The target was a YciI family protein from Pseudonocardiaceae.

Target sequence: MIVLELAFTDAPERLAARPAHRQRLAELHADGRLVMAGPWSDDSGALLIFRTDRAGLDEIMATDPYYSTPGVTIAALREWQPIIE

Starting binder, a nanobody numbered sequentially along its chain: EVQLLESGGGLVQPGGSLRLSCAASGRNVSFMPMAWFRQAPGKERELVSEINFNGRTKYADSVKGRFTISRDNSKNTLYLQMNSLKPEDTAVYYCNAADLWNGKVYNYWGQGTLVTVSS

Predicted starting complex, target first:
């Protein structure tokens, strides 16, 4: 699995892009590529867990403009092997 | 793997302008921080400018107001617009992409392009 952590700053473009992004996340969840995703409770960022390889995640990020939107930063991108799911 | 290829260097008079390009291949670099570095003869390599994947930029004080970094993600390409060039800007300019992966930074470098500012 791959863990993607996002950090947010205030930008109206981010909030404007969020509904379309969340629709894409729902599609990825329905097809099994996204395990779970959500913002931190203070909305300072988000955590996303993907069931893909690195190439699959690169494609997902390239096809969703949210990740290149002002106010969005990639804070971490790491392989993760859960022992409890 | 990421391959970076710089172009646009050359000989220019003081006060002139050049635009450097860095074409990336092998992987999409849209979500990597990218930068321009330069190395003058007999000096250490120094950071010139950097751009985050979401468009935030930083500049060395020596180039602020004269140089502009940009990227075109549709062409997988980084640019450096250099205006009001001075003899002290003479250096080999290197493109850098920094991939953050598994808690490490993987740096990719181009071969460099020579900029000579001479009167």
């Amino acid at each position: 699995m791959i863990v993607l952590e996002l950090a947010f700053t205030d930008a109206p473009e981010r909030l404007a892009a969020r509904p379309a992004h969340r629709q894409r996340l729902a599609e990825l969840h329905a097809d099994g590529r996204l395990v779970m995703a959500g913002p931190w409770s203070d909305d300072s960022g988000a955590l996303l867990i993907f069931r893909t390889d690195r190439a699959g995640l690169d494609e997902i990020m390239a096809t969703d403009p949210y990740y290149s939107t002002p106010g969005v930063t990639i804070a971490a991108l790491r392989e993760w092997q859960p022992i409890i799911e | 793997e990421v391959q970076l290829l710089e172009s646009g260097g050359g000989l220019v008079q003081p006060g002139g302008s050049l635009r450097l390009s860095c074409a990336a291949s092998g992987r999409n670099v849209s979500f990597m921080p990218m930068a321009w570095f330069r190395q003058a003869p007999g000096k250490e390599r120094e950071l010139v400018s950097e751009i985050n994947f979401n468009g935030r930029t930083k500049y060395a004080d020596s180039v602020k107001g004269r140089f502009t970094i940009s990227r075109d993600n549709s062409k997988n390409t980084l640019y450096l617009q250099m205006n009001s060039l001075k003899p002290e800007d003479t250096a080999v300019y290197y493109c850098n992409a920094a991939d953050l992966w598994n808690g490490k930074v993987y740096n990719y470098w181009g071969q460099g392009t020579l900029v000579t500012v001479s009167s």

All structures and binding effects described here were computed, and none was measured in a laboratory.

## Mutant 1

The edit was Asn102→Asp in the binder's CDR3. The starting design, the lead at this point, could not be placed reliably on the target, so Asn102 had no known partners. With this edit, predicted affinity fell. The mutant was also unplaced, leaving no contacts to explain the decline, and was dropped.

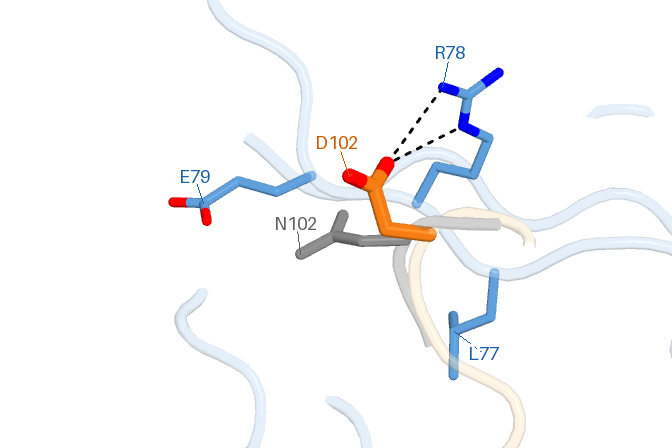
Asn102→Asp near target Leu77, Arg78 and Glu79, with the old side chain gray, the new one orange and target residues blue. Only one of the repeated predictions is pictured each time, with dashes for its possible hydrogen bonds; the text counts only contacts that most of the models share.

## Mutant 2

Phe53→Ser in CDR2 was combined with Asn102→Gln, neither original residue having defined contacts. This variant seemed, in the model, to bind less strongly than the current lead. Its position remained uncertain and the effects could not be separated. Neither edit was kept.

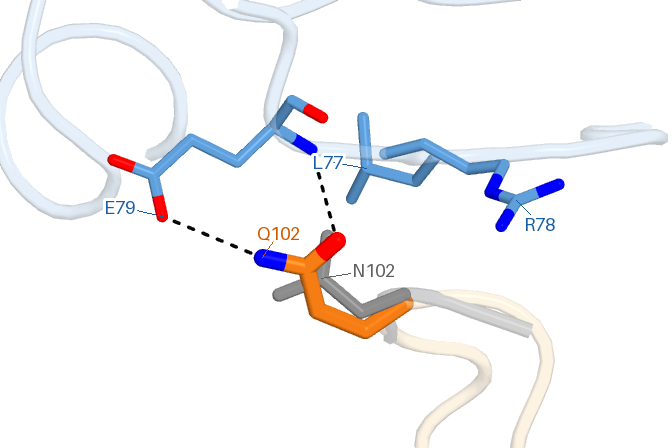
Asn102→Gln near target Leu77, Arg78 and Glu79.

## Mutant 3

Phe53→Asn replaced the same CDR2 ring, still without known partners, with a small amide. The predicted effect on affinity was strongly beneficial, and this mutant became the current lead. A well-defined complex emerged, with Asn53 hydrogen-bonding to the backbone of target Tyr67 and Val72 and resting against Ile74. The amide probably anchored the loop by satisfying exposed backbone groups, which a phenyl ring cannot do.

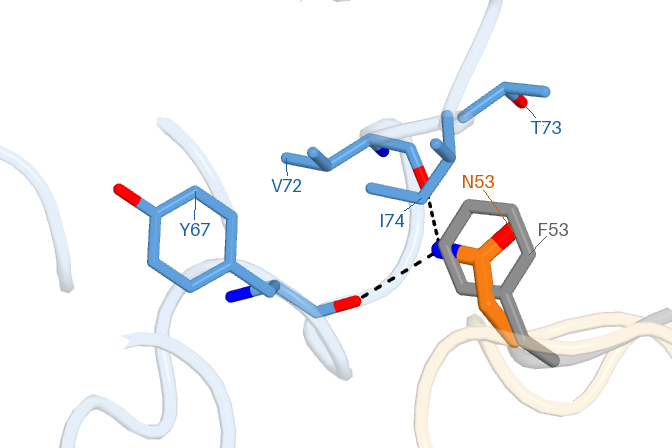
Phe53→Asn with target Tyr67, Val72, Thr73 and Ile74.

## Mutant 4

Asn53→Val was paired with Asp99→Glu in CDR3. Asn53 had bonded to the target backbone, and Asp99 had formed a salt bridge with target Arg54. The pair produced much looser predicted binding than the current lead and was discarded. No reliable complex remained. Valine's side chain cannot hydrogen-bond, and the longer glutamate may have fitted the salt bridge poorly, but neither edit was tested alone.

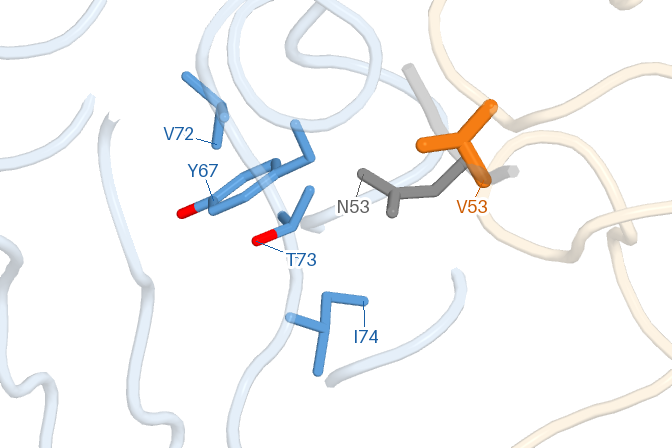
Asn53→Val with target Tyr67, Val72, Thr73 and Ile74.

## Mutant 5

Asn53→Ser shortened the residue that met target Tyr67, Val72 and Ile74. The modelled complex seemed more loosely bound, so asparagine stayed. Ser53 only grazed target Tyr67, Ser68 and Ile74, and the backbone hydrogen bonds were gone. Polarity alone was apparently insufficient without the amide's reach and geometry.

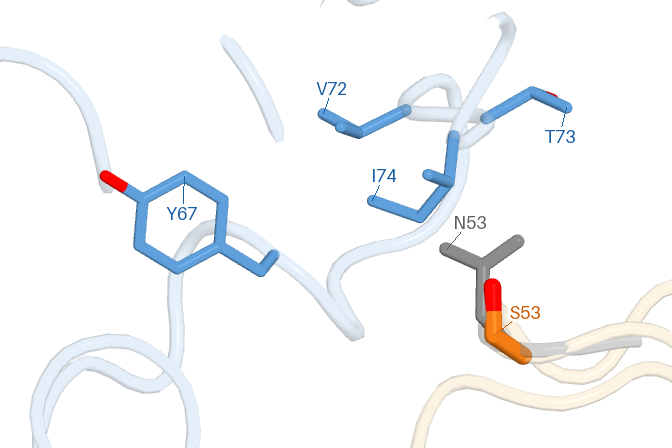
Asn53→Ser with target Tyr67, Val72, Thr73 and Ile74.

## Mutant 6

Arg27→Pro altered a CDR1 residue that formed a salt bridge with Asp58 on a target helix, while lying near the like charge of target Arg54. When the binder carried this edit, predicted affinity fell sharply, and the lead was unchanged. The binder lost its defined position. Removing the salt bridge probably outweighed any relief of repulsion, and proline may also have distorted the loop.

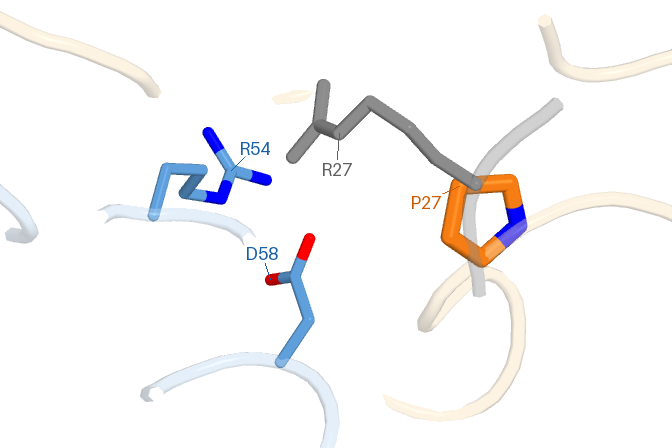
Arg27→Pro with target Arg54 and Asp58.

## Mutant 7

Trp101→Phe reduced the CDR3 ring that lay against target Ile2, Arg54, Leu77 and Glu79. The variant was predicted to bind about as strongly as the current lead and was not adopted. Phe101 lost Ile2 but retained the other contacts, suggesting that a smaller aromatic ring covered the important part of this patch.

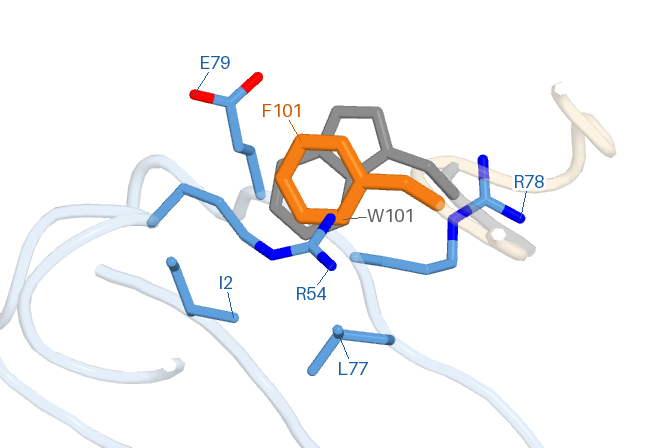
Trp101→Phe with target Ile2, Arg54, Leu77, Arg78 and Glu79.

## Mutant 8

Arg27→Asn put a short, neutral residue in place of the salt-bridge partner of target Asp58. The expected effect on affinity was detrimental, and arginine was retained. Asn27 made only glancing contact with Asp58. Binder Asn28 and Asn54 gained contact with target Asp58 and Pro70, respectively, but binder Asn53 left target Ile74 and binder Asn54 lost its hydrogen bond to target Thr73. Losing the charge pair apparently shifted the interface as far away as CDR2.

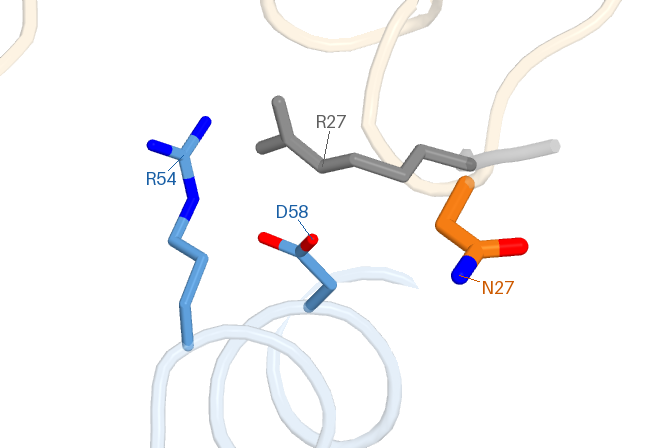
Arg27→Asn with target Arg54 and Asp58.

## Mutant 9

Arg27→Trp was combined with Asn102→Trp. Arg27 had paired with target Asp58, while Asn102 had bonded backbone to backbone with target Leu77 and lay against Glu79, hydrogen-bonding to its backbone and side chain. The edits gave far looser computed binding than the current lead and were dropped. No dependable placement survived. Either bulky ring could have disrupted the polar contacts at its site.

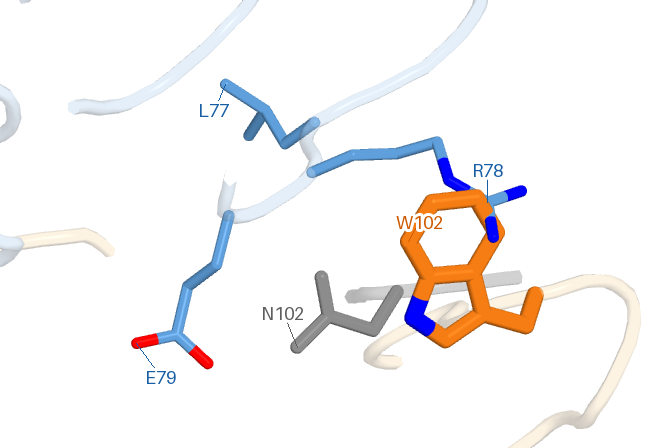
Asn102→Trp near target Leu77, Arg78 and Glu79, with the mutant overlaid on the earlier design's pose.

## Mutant 10

Asn52→Ser in CDR2 accompanied Trp101→Gln. Asn52 had only brushed target Thr73, whereas Trp101 had covered the patch around target Leu77. The predicted complex seemed much more loosely bound, and neither edit was kept. The binder's position became uncertain. Loss of the aromatic surface was a plausible cause, although the pairing did not isolate it.

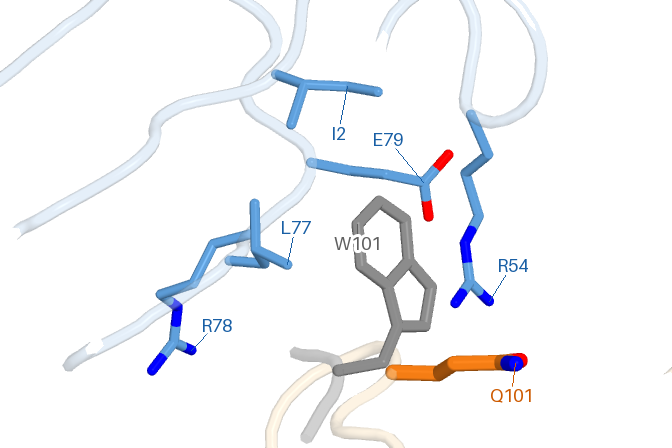
Trp101→Gln near target Ile2, Arg54, Leu77, Arg78 and Glu79, with the mutant overlaid on the earlier design's pose.

## Mutant 11

The edits were Arg56→Lys in CDR2 and Gly103→Asn in CDR3. Arg56 had no persistent partner, and Gly103 lightly touched target Arg78. With both in place, predicted affinity held steady, and the current lead stood. Lys56 remained unengaged and Asn103 still just skimmed Arg78, so these peripheral edits seemed to add or remove little.

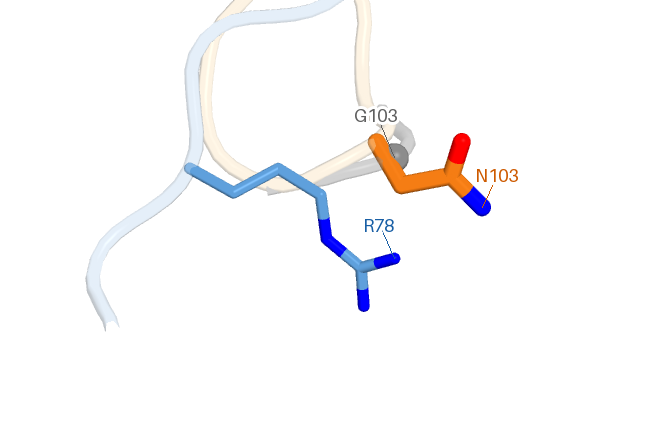
Gly103→Asn with target Arg78.

## Mutant 12

Asn52→Ser was paired with Asn53→Pro, changing a marginal contact with target Thr73 and the anchor to target Tyr67 and Val72. This variant was expected to bind less strongly than the current lead and was set aside. Ser52 had no lasting contact, and Pro53 only grazed target Ser68. Binder Asn54 also lost its packing against target Val72 and its bond to Thr73, suggesting that the edits together displaced the loop.

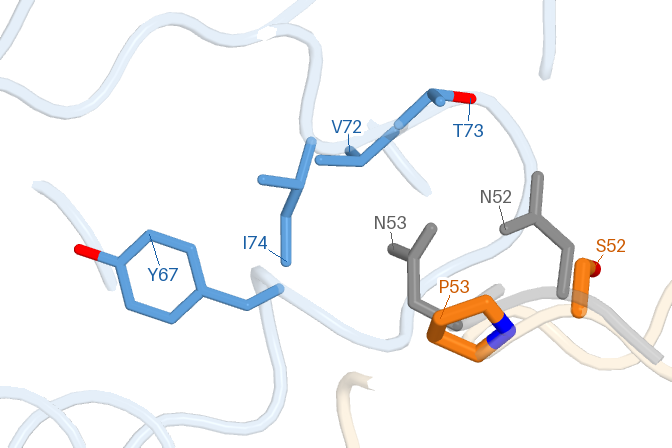
Asn53→Pro and Asn52→Ser with target Tyr67, Val72, Thr73 and Ile74.

## Mutant 13

Asp99→Trp and Trp101→Gln changed the CDR3 residues that met target Arg54 through a salt bridge and ring packing, respectively. The predicted effect on affinity was strongly detrimental, and both were rejected. The complex could no longer be modelled with confidence. A tryptophan at 99 evidently did not compensate for the combined loss of the charge and the ring at 101.

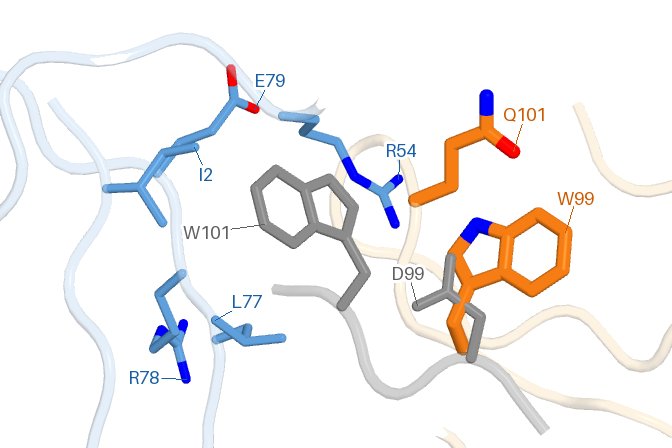
Trp101→Gln and Asp99→Trp near target Ile2, Arg54, Leu77, Arg78 and Glu79, with the mutant overlaid on the earlier design's pose.

## Mutant 14

Asn53→Gly and Asn102→Lys replaced the amides bonded to target Tyr67 and Val72 and to target Glu79, respectively. Compared with the current lead, they produced much looser modelled binding and were not kept. The binder had no settled position. Lysine might have paired with Glu79, but any such gain apparently failed to offset the loss of both amides.

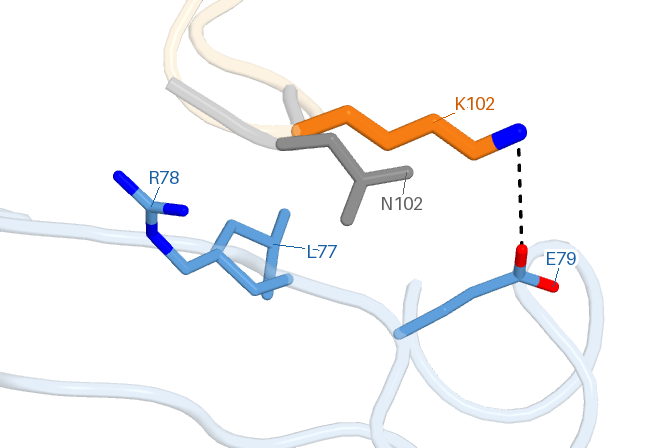
Asn102→Lys near target Leu77, Arg78 and Glu79.

## Mutant 15

Trp101→Glu placed an acid where the ring had contacted target Ile2, Arg54, Leu77 and Glu79. The computed complex seemed far more loosely bound, so tryptophan stayed. No reliable arrangement was found. Because phenylalanine had been tolerated, the site probably needed a broad nonpolar face, and a carboxylate may also have been repelled by target Glu79.

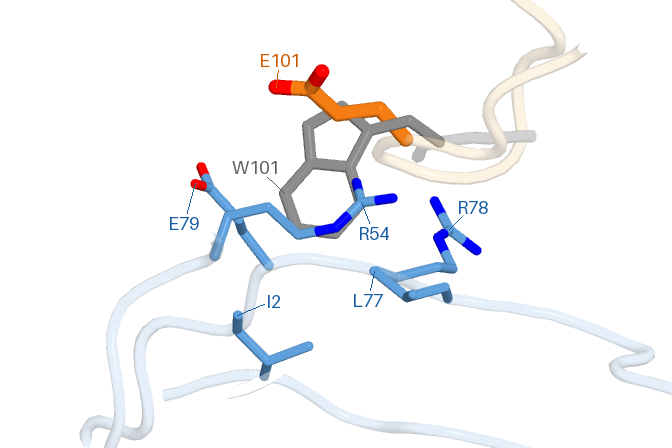
Trp101→Glu near target Ile2, Arg54, Leu77, Arg78 and Glu79.

## Mutant 16

Arg27→Tyr and Ser30→Gly both lay in CDR1, where Arg27 had paired with target Asp58 and Ser30 had brushed target Ala62. When the binder carried them, expected affinity dropped steeply, and the lead was unchanged. Its placement became unreliable. The missing salt bridge was a likely contributor, though added flexibility from glycine could not be excluded.

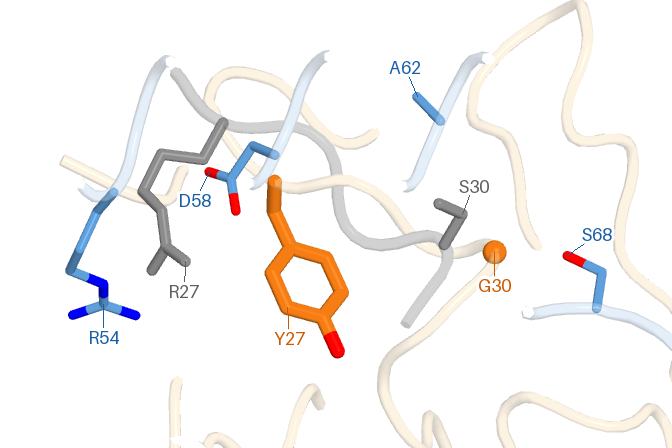
Arg27→Tyr and Ser30→Gly near target Arg54, Asp58, Ala62 and Ser68, with the mutant overlaid on the earlier design's pose.

## Mutant 17

Arg27→His was combined with Asn54→His in CDR2. Arg27 had bridged to target Asp58, while binder Asn54 had rested on target Val72 and hydrogen-bonded to its backbone and to Thr73. The variant was predicted to bind much less strongly than the current lead and was discarded. It lacked a well-defined complex. Histidine, mostly uncharged and bulkier than asparagine, may have been a poor substitute at either site.

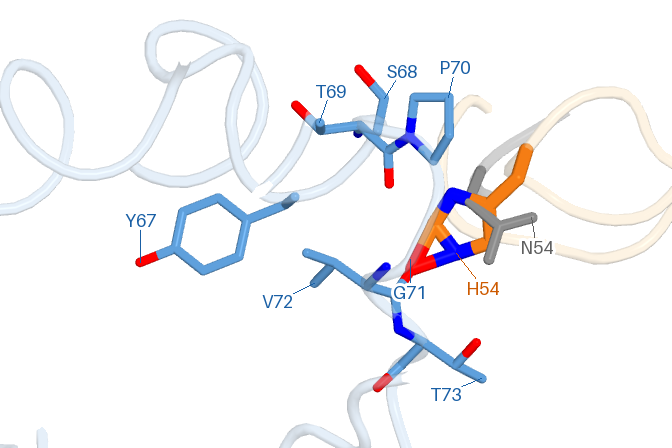
Asn54→His near the target segment from Tyr67 to Thr73.

## Mutant 18

Arg56→Tyr was paired with Leu100→Lys in CDR3. Arg56 had lacked a stable partner, and Leu100 had lightly touched target Ala75 and Leu77. The predicted effect on affinity was beneficial, and this mutant became the current lead. Tyr56 lay against Pro70 in a target loop and hydrogen-bonded to the backbone of Gly71, while Lys100 only skimmed Leu77. Aromatic rings pack well on proline, making the tyrosine a plausible explanation, but neither edit was isolated.

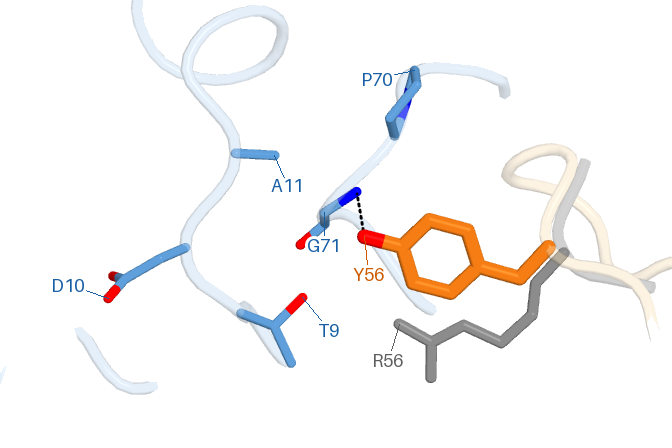
Arg56→Tyr with target Thr9, Asp10, Ala11, Pro70 and Gly71.

## Mutant 19

Phe31→Ile changed a CDR1 residue that rested on the target's helical Asp58 and Met61. It produced tighter predicted binding than the current lead and was carried forward. Ile31 kept the contact with Met61 and lost that with Asp58. A compact hydrophobic side chain may have suited the methionine without crowding the acid, although the contacts alone did not explain the gain.

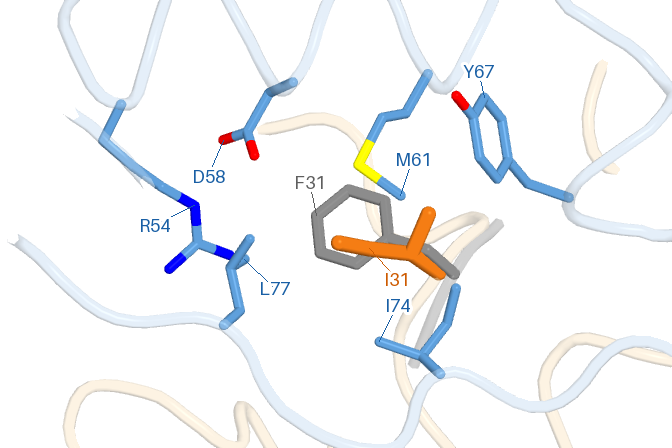
Phe31→Ile with target Arg54, Asp58, Met61, Tyr67, Ile74 and Leu77.

## Final design and target preferences

Mutant 19 was the best design, carrying Phe31→Ile, Phe53→Asn, Arg56→Tyr and Leu100→Lys. It formed a confidently modelled interface and was predicted to bind far better than the starting nanobody.

Final sequence: EVQLLESGGGLVQPGGSLRLSCAASGRNVSIMPMAWFRQAPGKERELVSEINNNGYTKYADSVKGRFTISRDNSKNTLYLQMNSLKPEDTAVYYCNAADKWNGKVYNYWGQGTLVTVSS

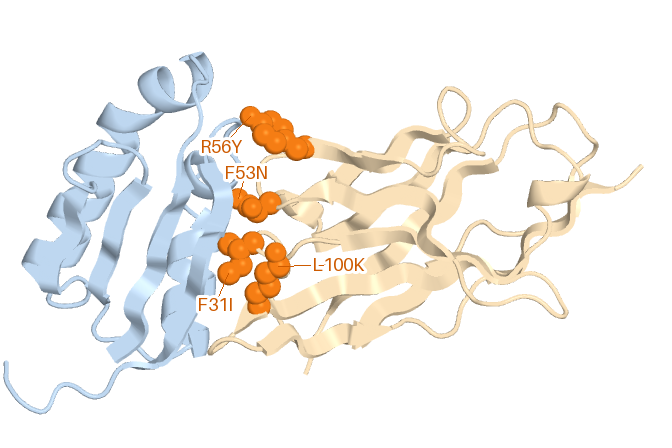
The whole final complex, with the target pale blue, the binder pale orange and side chains that differ from the start as orange spheres.

Along the target's Tyr67–Ile74 stretch, the predictions favored side chains that hydrogen-bond to exposed backbone. Binder Asn53 was the clearest case, and both phenylalanine and serine fared worse there. Binder Asn54 and Tyr56 extended this contact to target Val72, Thr73, Pro70 and Gly71, although their individual contributions were untested. Framework Asn73 added a hydrogen bond to target Ser68.

On the target's helical face, the predictions favored complementary charges beside a compact hydrophobic residue. Binder Arg27 paired with target Asp58, binder Asp99 with target Arg54, and binder Ile31 met target Met61, with binder Asn28 against target Ala62. At the target strand bearing Leu77 to Glu79, they favored an aromatic residue at binder position 101, either tryptophan or phenylalanine, next to the hydrogen-bonding Asn102.

The predictions argued against removing the charge at binder position 27, giving up the amide at 53, or placing an acid at 101. Every mutant that altered binder Asn54, Asp99 or Asn102 also fared worse, though mostly alongside a second edit, so these residues were best left in place.